The target is a bacterial protein with a GIY-YIG domain, a compact fold best known from nucleases. Its site is a mostly helical surface, bordered by a strand and loops, where charged side chains surround a few hydrophobic ones. The binder is an antibody Fv with a heavy and a light chain.

Target sequence: MNDKGYFVYILLCADGTFYTGTSNDVDKRVKTHNSGKGAKYTKTRRPVKLLYTEKLTDKSAALKREIEIKKLSRMKKEKLLDMNGINWR

Starting design: VH: QVQLQESGPGLVKPSETLSLTCTVSGGLDSSYFLLWTWIRQSPGKGLEWIGHITGQGRTAYNPSLKSRLTISIDTSKTQFSLKLSSVTAADTAIYYCVRMNYSSDVSIWGQGTMVTVSS VL: DIQMTQSPSSLSASVGDRVTITCQASQDIYRDLNWYQQKPGKAPKLLIYDASRLQTGVPSRFSGSGSGTDFTFTISSLQPEDIATYFCQHFDLTSNAFGGGTKVEIK

Co-folded model of the target and the binder:
Amino acid sequence: MNDKGYFVYILLCADGTFYTGTSNDVDKRVKTHNSGKGAKYTKTRRPVKLLYTEKLTDKSAALKREIEIKKLSRMKKEKLLDMNGINWR
Amino acid sequence: QVQLQESGPGLVKPSETLSLTCTVSGGLDSSYFLLWTWIRQSPGKGLEWIGHITGQGRTAYNPSLKSRLTISIDTSKTQFSLKLSSVTAADTAIYYCVRMNYSSDVSIWGQGTMVTVSS
Amino acid sequence: DIQMTQSPSSLSASVGDRVTITCQASQDIYRDLNWYQQKPGKAPKLLIYDASRLQTGVPSRFSGSGSGTDFTFTISSLQPEDIATYFCQHFDLTSNAFGGGTKVEIK
């Protein structure tokens, strides 16, 4: 098992919506999403594009961070991406 | 339970540096969405945002104050601070430290401390 | 650079009256708008967040509505303890803006 750490990520879905998740290997997880074997939400909104990753110290921190990002409005997520120099448009 | 308390001198001479510290009881949360914030309130201007710092040291400053302003955080002491240089009478205000949460919009306010700039 | 314009600057009403305060943002802020109450000598207290969501412990006579640029705060039946100044606020990771405040008094 390739365990690269504890990450939170944001995807841009084909319908323009954002998807937030956690993974121990984000590159592999994005491929799984695009294969249609990822999540129910992303299966019908392929292709997905990786926008944002963040490495956390442990699984609990990554899950807490995922919850925090999921609470953000669309505008607040856009601002988070802009602050990190990420072109989501 | 998290509580914030401002401390520092209540009187500062013109042209000097205003220095305030906020002590946070209950610890500094590692969340990146907590904004450790300074806000002031004067009789003529109402509430004015000064700036904030995150636990990771990322700052944002009010453009009108940016050239005179430093906000810093010391996580080992659970404190964050304000330095505003070259003060004038226009800087006389009640200064609040505030924990703002970008993801939940909950805020926790200190009691405020009066700072007078006078000869 | 987002500016908040709040009106009226003051108002006077009777106990039991409906009170309405408005805020206008200089650009679209979706629903990212908070309302605060401040009593003399005290720090501001958050009442409403996300334009319309009531903070825990806040009486149901307080409400908020709106999205985009136009927002409304309402006290459905003014009580004596509601004498205060009320402020709207928008903040994000790089900025924070307050309305000018509305002083509410009882006749």

Numbering runs sequentially along each chain rather than following an antibody scheme. Binder residues are labelled heavy or light, and unlabelled residues belong to the target. All structures and outcomes here come from a structural model, so they are plausible predictions that no experiment has checked.

At the start, the heavy chain's first and third CDR loops lie against R65, E68 and L72, while the light chain reaches K76, K79 and M83. Each step makes one or two substitutions in the current lead, the best design so far, and is compared with it.

Step 1 changes F to L at heavy position 33 and S to A at heavy position 103, and scores far below the starting design. Heavy F33 had rested against R65, E68, I69, L72 and L80, and heavy S103 against E68. The model cannot place the variant reliably, so there are no new contacts to read, and neither substitution can be blamed alone.

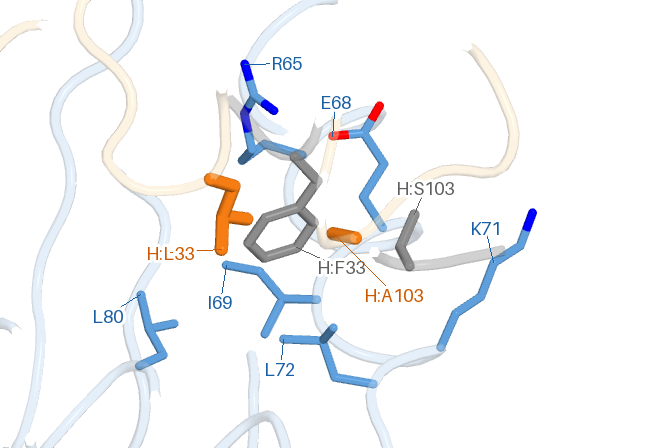
Heavy F33L and S103A near R65, E68, I69 and L72, with old side chains in gray, new ones in orange and target residues in blue. Here and below, any dashes link polar atoms that lie close in one sampled model; a bond that most other predictions lack is treated as absent in the text.

Step 2 tries F to Q at heavy position 33 with S to D at heavy position 103. It is far inferior by the score, and its placement is again uncertain. Glutamine would bring a polar group to partly hydrophobic surroundings, and aspartate a negative charge close to E68. Either could be costly.

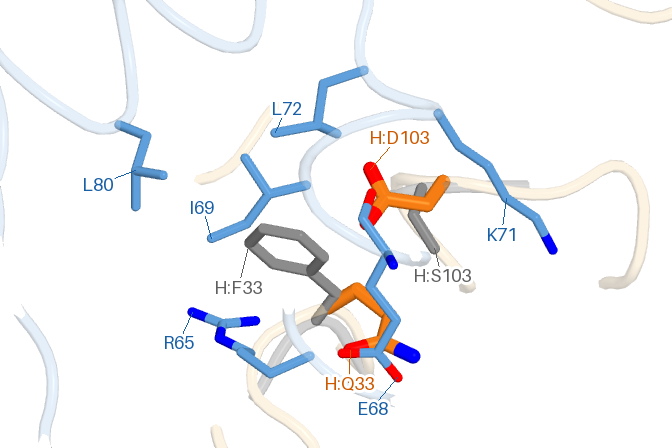
Heavy F33Q and S103D, laid onto the earlier pose, near R65, E68, L72 and L80.

Step 3 combines Y to I at heavy position 32 with G to Y at heavy position 55, and scores far above the starting design. The binder shifts on the target. Where heavy Y32 lay against E54 and R65, the isoleucine nestles among Y52, L80 and N84, which seems a more natural home for a hydrophobic side chain. Heavy S31 gains a hydrogen bond to E54, although heavy D29 now sits near that same negative charge.

Heavy position 55, in the second CDR loop, makes no lasting target contact before or after. The contacts therefore point to the isoleucine, but the two substitutions are not tested apart. Both pass into the current lead.

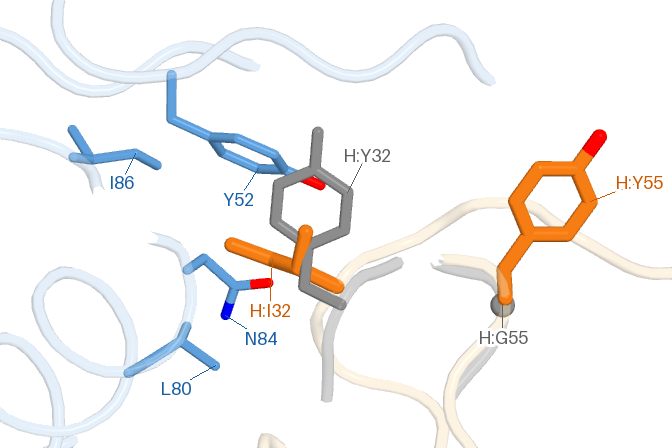
Heavy Y32I and G55Y, with the old binder laid onto the new pose, near Y52, L80, N84 and I86.

In step 4, S to P at heavy position 31 and T to I at light position 94 leave the design far below the current lead, with no dependable placement. Heavy S31 had hydrogen bonded to E54 and R65, and light T94 had touched M83. Proline has no hydroxyl for those bonds and also constrains the backbone, though the light substitution may contribute too.

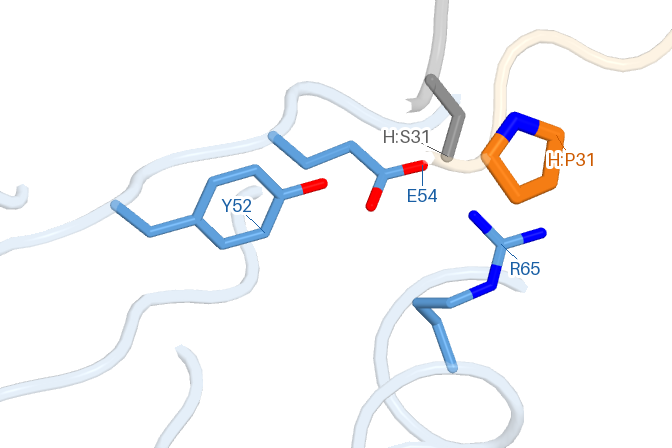
Heavy S31P beside Y52, E54 and R65.

Step 5 makes two conservative substitutions, D to E at light position 32 and L to I at light position 93. The result is inferior by the score. The isoleucine still meets K79, L80 and M83, but the glutamate only touches K76, where the aspartate formed a salt bridge. Heavy Y102 also loses its hydrogen bond to the K76 backbone. Keeping a charge may not be enough when an extra carbon moves it.

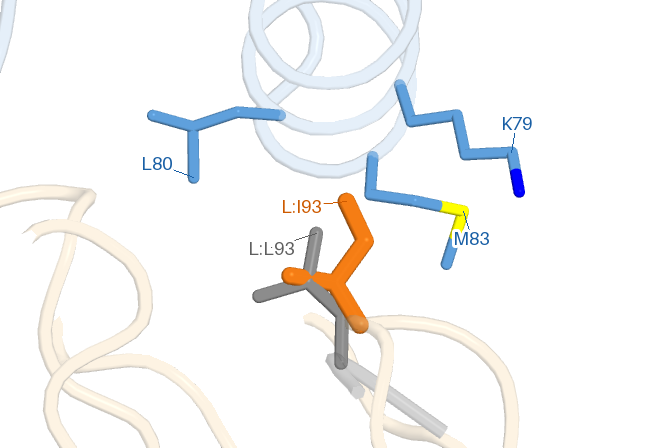
Light L93I beside K79, L80 and M83.

Step 6 pairs I to L at heavy position 32 with S to T at heavy position 104, and scores below the current lead. The binder shifts, and the leucine leaves L80 and N84 to graze Y52, E54 and R65. The threonine just brushes K71, whereas the serine had lain against E68. The bond from heavy S31 to E54 also goes, so much of the arrangement from step 3 is undone.

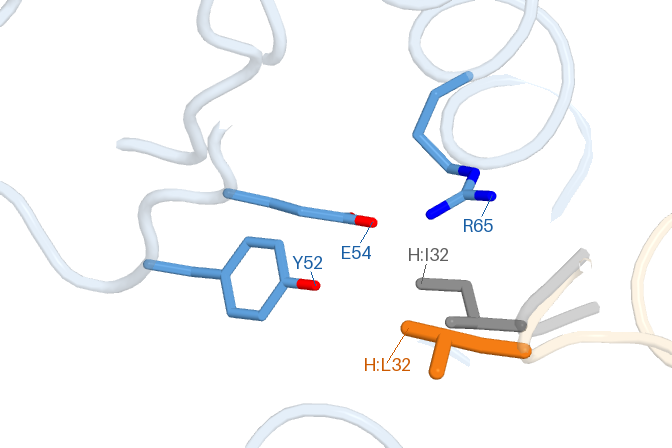
Heavy I32L, with the old binder laid onto the new pose, near Y52, E54 and R65.

Step 7 changes F to L at heavy position 33, this time alone, and is superior by the score. The phenylalanine had pressed against Y52, I69, L72 and L80, while the leucine makes only light contact with R65, E68, I69, L72 and L80. Heavy Y102 regains contact with L72, perhaps because there is more room, but heavy S103 loses a hydrogen bond to E68, so the contacts do not fully explain the gain.

The leucine joins the current lead. It was also part of step 1, with another partner and an earlier pose, which shows how little a paired result can say about one substitution.

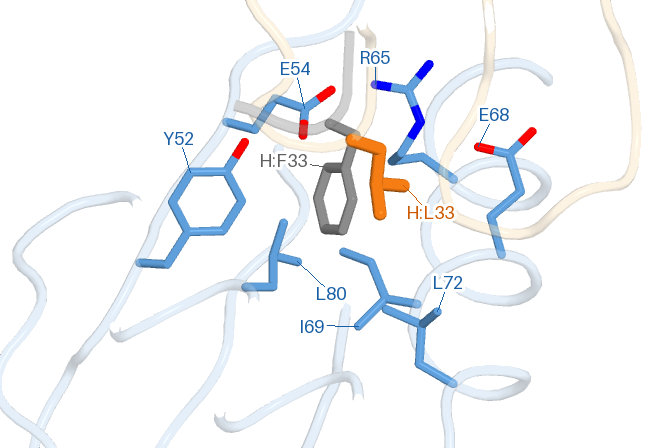
Heavy F33L among R65, E68, I69, L72 and L80.

Step 8, S to R at heavy position 103, scores far below the current lead. The arginine keeps the contact with E68 but forms no salt bridge there, and it brings its positive charge close to K71. Bulk and repulsion are likely costs. Alanine and aspartate here also appeared in poorly scoring pairs, consistent with a preference for a small, neutral, polar side chain.

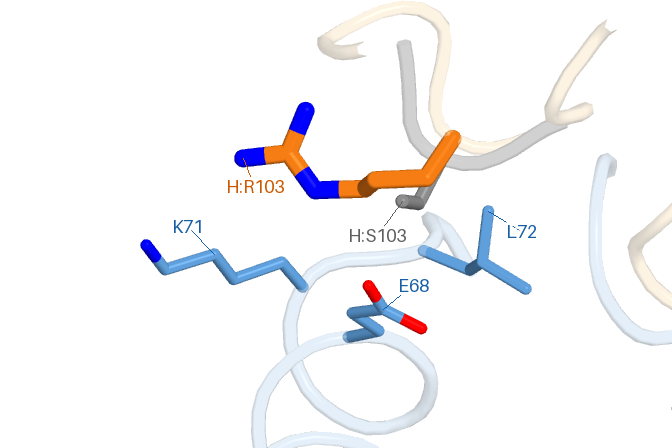
Heavy S103R beside E68, K71 and L72.

Step 9 brings together I to L at heavy position 32 and L to P at light position 93, and is inferior by the score. This time the heavy leucine stays with Y52, L80 and N84, even adding a backbone hydrogen bond to N84. The proline, in the light chain's third CDR loop, keeps K79 and M83 but loses L80, and heavy S31 lets go of E54. Either loss could outweigh the added bond.

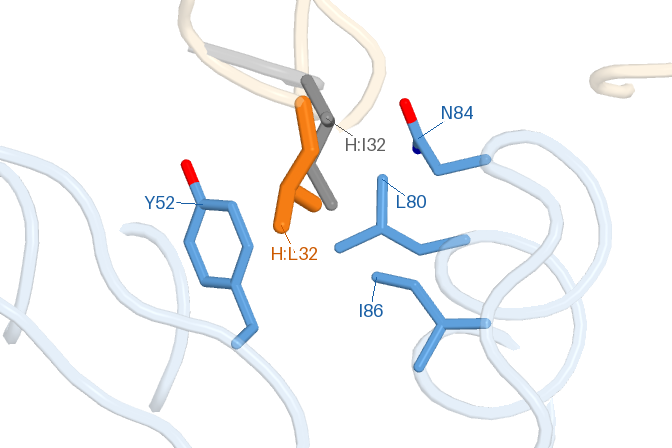
Heavy I32L among Y52, L80, N84 and I86.

With Y to E at heavy position 102, step 10 falls far below the current lead. The tyrosine had spread across L72, K76 and L80 and hydrogen bonded to the K76 backbone. The variant has no trustworthy placement. Nearby lysines might seem to invite a glutamate, but this spot probably needs a broad ring to cover the leucines and the lysine's hydrocarbon stem.

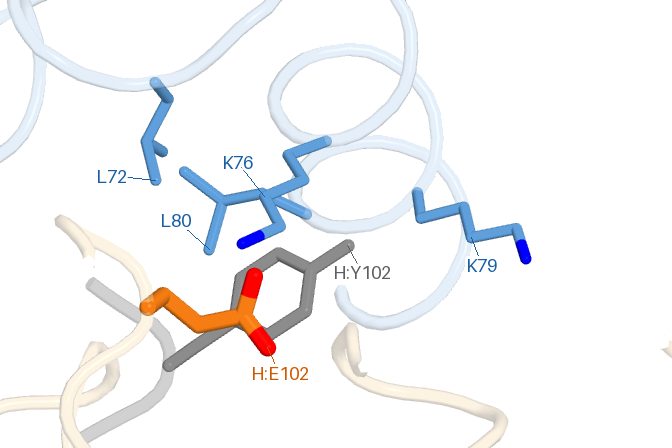
Heavy Y102E near L72, K76, K79 and L80.

Step 11 changes S to Y at heavy position 31 and is far inferior by the score. The tyrosine leans on R65 without making the serine's hydrogen bonds to E54 and R65. The binder shifts, and heavy I32 loses both its side chain contact and its backbone bond with Y52. A hydroxyl at the end of a large ring appears to be no replacement for one held close to the backbone.

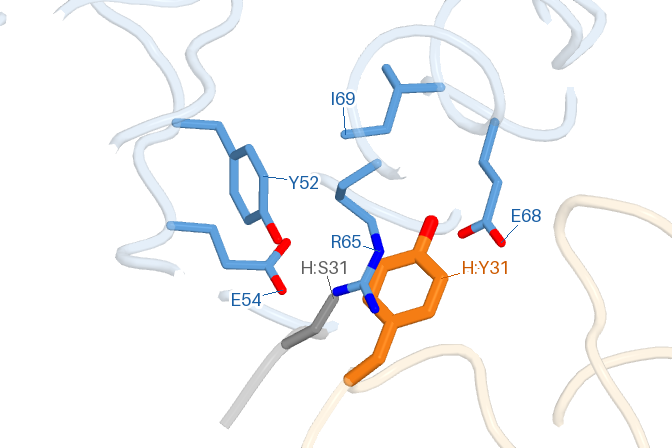
Heavy S31Y near Y52, E54 and R65.

In step 12, D to I at heavy position 29 and I to L at heavy position 32 score below the current lead. The leucine preserves the contacts with Y52, L80 and N84. Heavy D29 had formed a salt bridge with R65 while sitting near E54, and its replacement makes no consistent contact. Giving up the bridge may cost more than removing the repulsion saves, although the leucine could share the blame.

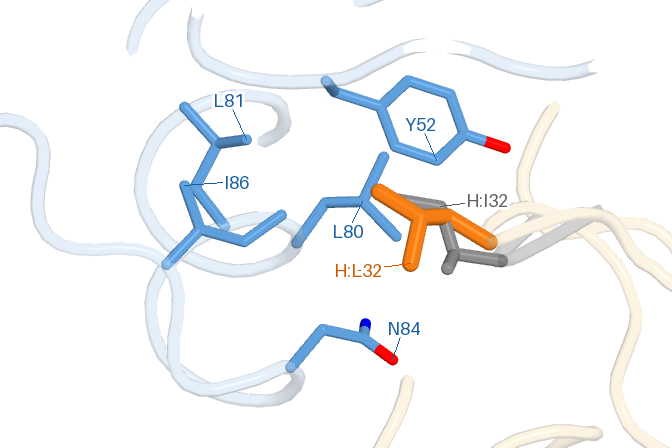
Heavy I32L beside Y52, L80, L81 and N84.

Step 13, I to M at heavy position 32, is inferior by the score. Methionine touches Y52, L80 and N84 and keeps the backbone bond to Y52, so the contacts offer no explanation. One possibility is that isoleucine, which branches next to the backbone, holds the loop more firmly. That would fit the leucine variants too.

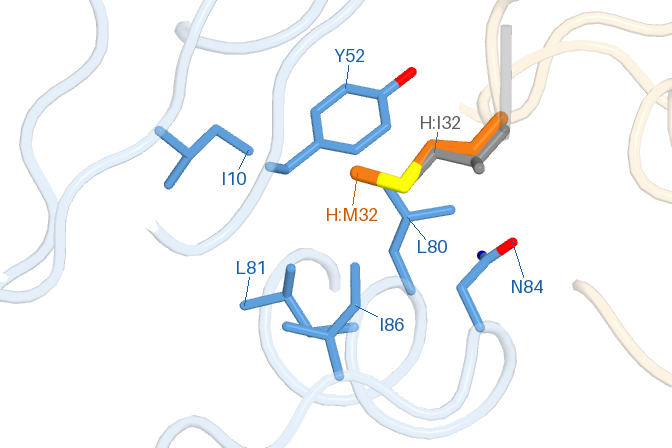
Heavy I32M among Y52, L80, N84 and I86.

Step 14 changes Y to F at heavy position 102 and D to L at light position 92, and scores below the current lead. The ring still covers L72, K76 and L80, but the hydrogen bond to the K76 backbone leaves with the hydroxyl. The leucine touches K76 and K79 but cannot replace the aspartate's salt bridge to K79. Each substitution removes a polar interaction, and their costs cannot be separated.

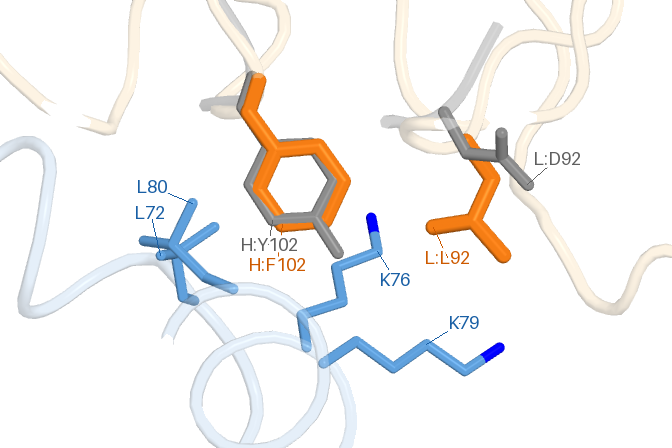
Heavy Y102F and light D92L near L72, K76, K79 and L80.

Step 15, L to A at light position 93, is inferior by the score. The leucine spanned K79, L80 and M83, whereas alanine reaches only M83. Heavy R58 also loses its hydrogen bond to the M83 backbone. Heavy I32 picks up contacts with N84 and I86, apparently too little to make up for the lost coverage.

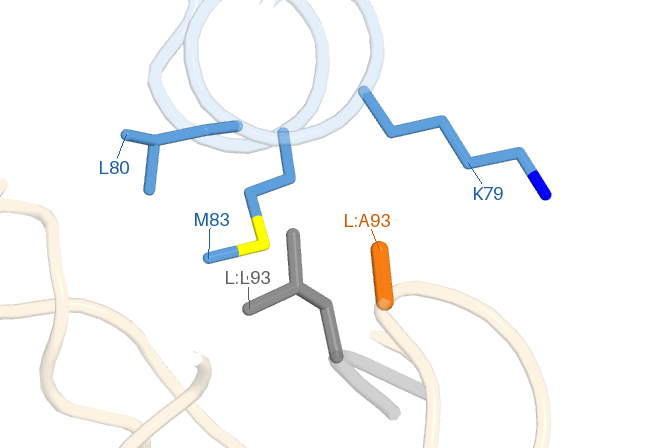
Light L93A beside K79, L80 and M83.

Step 16 introduces S to F at heavy position 31 and I to W at heavy position 32. It scores far below the current lead, and the model finds no convincing placement. Phenylalanine cannot make the serine's bonds to E54 and R65, and tryptophan may be too large for the space among Y52, L80 and N84.

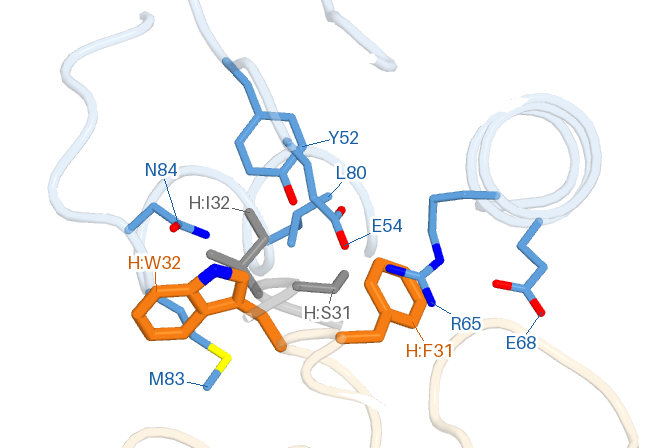
Heavy S31F and I32W near Y52, E54, R65 and L80.

Step 17 changes D to E at heavy position 29 and D to K at heavy position 105, and is superior by the score. The glutamate keeps the salt bridge with R65 and no longer sits close to E54. The lysine is harder to read: it ends the aspartate's repulsion with E68, but gives up a salt bridge with K71 and approaches the positive K76. Heavy R58 and heavy S103 gain hydrogen bonds to the backbones of N84 and E68, respectively. Relief from crowded negative charges may explain the gain, though neither substitution can claim it alone. Both are kept.

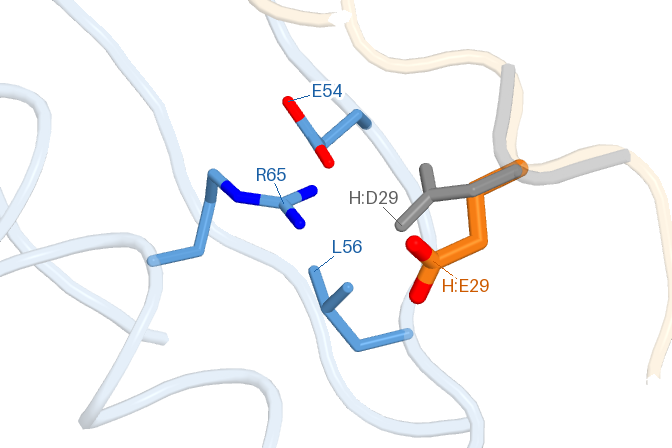
Heavy D29E near E54, L56 and R65.

The design from step 17 is the best overall. It scores far above the start, and its interface is predicted with confidence. It carries five substitutions, all in the heavy chain: D to E at position 29, Y to I at 32, F to L at 33, G to Y at 55 and D to K at 105.

Final design: VH: QVQLQESGPGLVKPSETLSLTCTVSGGLESSILLLWTWIRQSPGKGLEWIGHITYQGRTAYNPSLKSRLTISIDTSKTQFSLKLSSVTAADTAIYYCVRMNYSSKVSIWGQGTMVTVSS VL: DIQMTQSPSSLSASVGDRVTITCQASQDIYRDLNWYQQKPGKAPKLLIYDASRLQTGVPSRFSGSGSGTDFTFTISSLQPEDIATYFCQHFDLTSNAFGGGTKVEIK

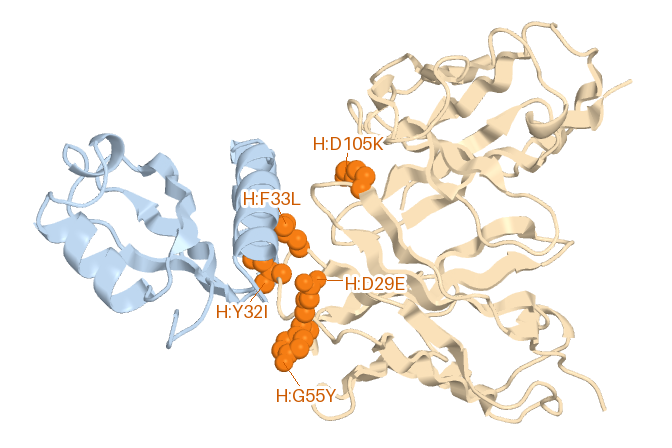
The whole final complex, with the target in pale blue, the binder in pale orange and side chains that differ from the start as orange spheres.

For this target, the predictions favor a binder that covers the surface around L80 with well-fitted hydrophobic side chains. That means isoleucine at heavy position 32 against Y52, L80 and N84, leucine at heavy 33, an aromatic ring at heavy 102 across L72, K76 and L80, and leucine at light 93 spanning K79, L80 and M83.

Around that patch, they favor precisely placed polar groups: serine at heavy 31 for E54 and R65, serine at heavy 103 beside E68, and an acid at heavy 29 that reaches R65 while clearing E54. Aspartates at light 32 and 92 pair with K76 and K79, though they were only ever changed alongside other positions. The individual value of heavy Y55 and heavy K105 remains unknown.

The modelled results argue against large rings at heavy 31 or 32, a negative charge at heavy 102, a long positive side chain at heavy 103 and a shortened one at light 93. Even swaps between similar side chains deserve caution, because this site appears sensitive to length and branching as well as to charge.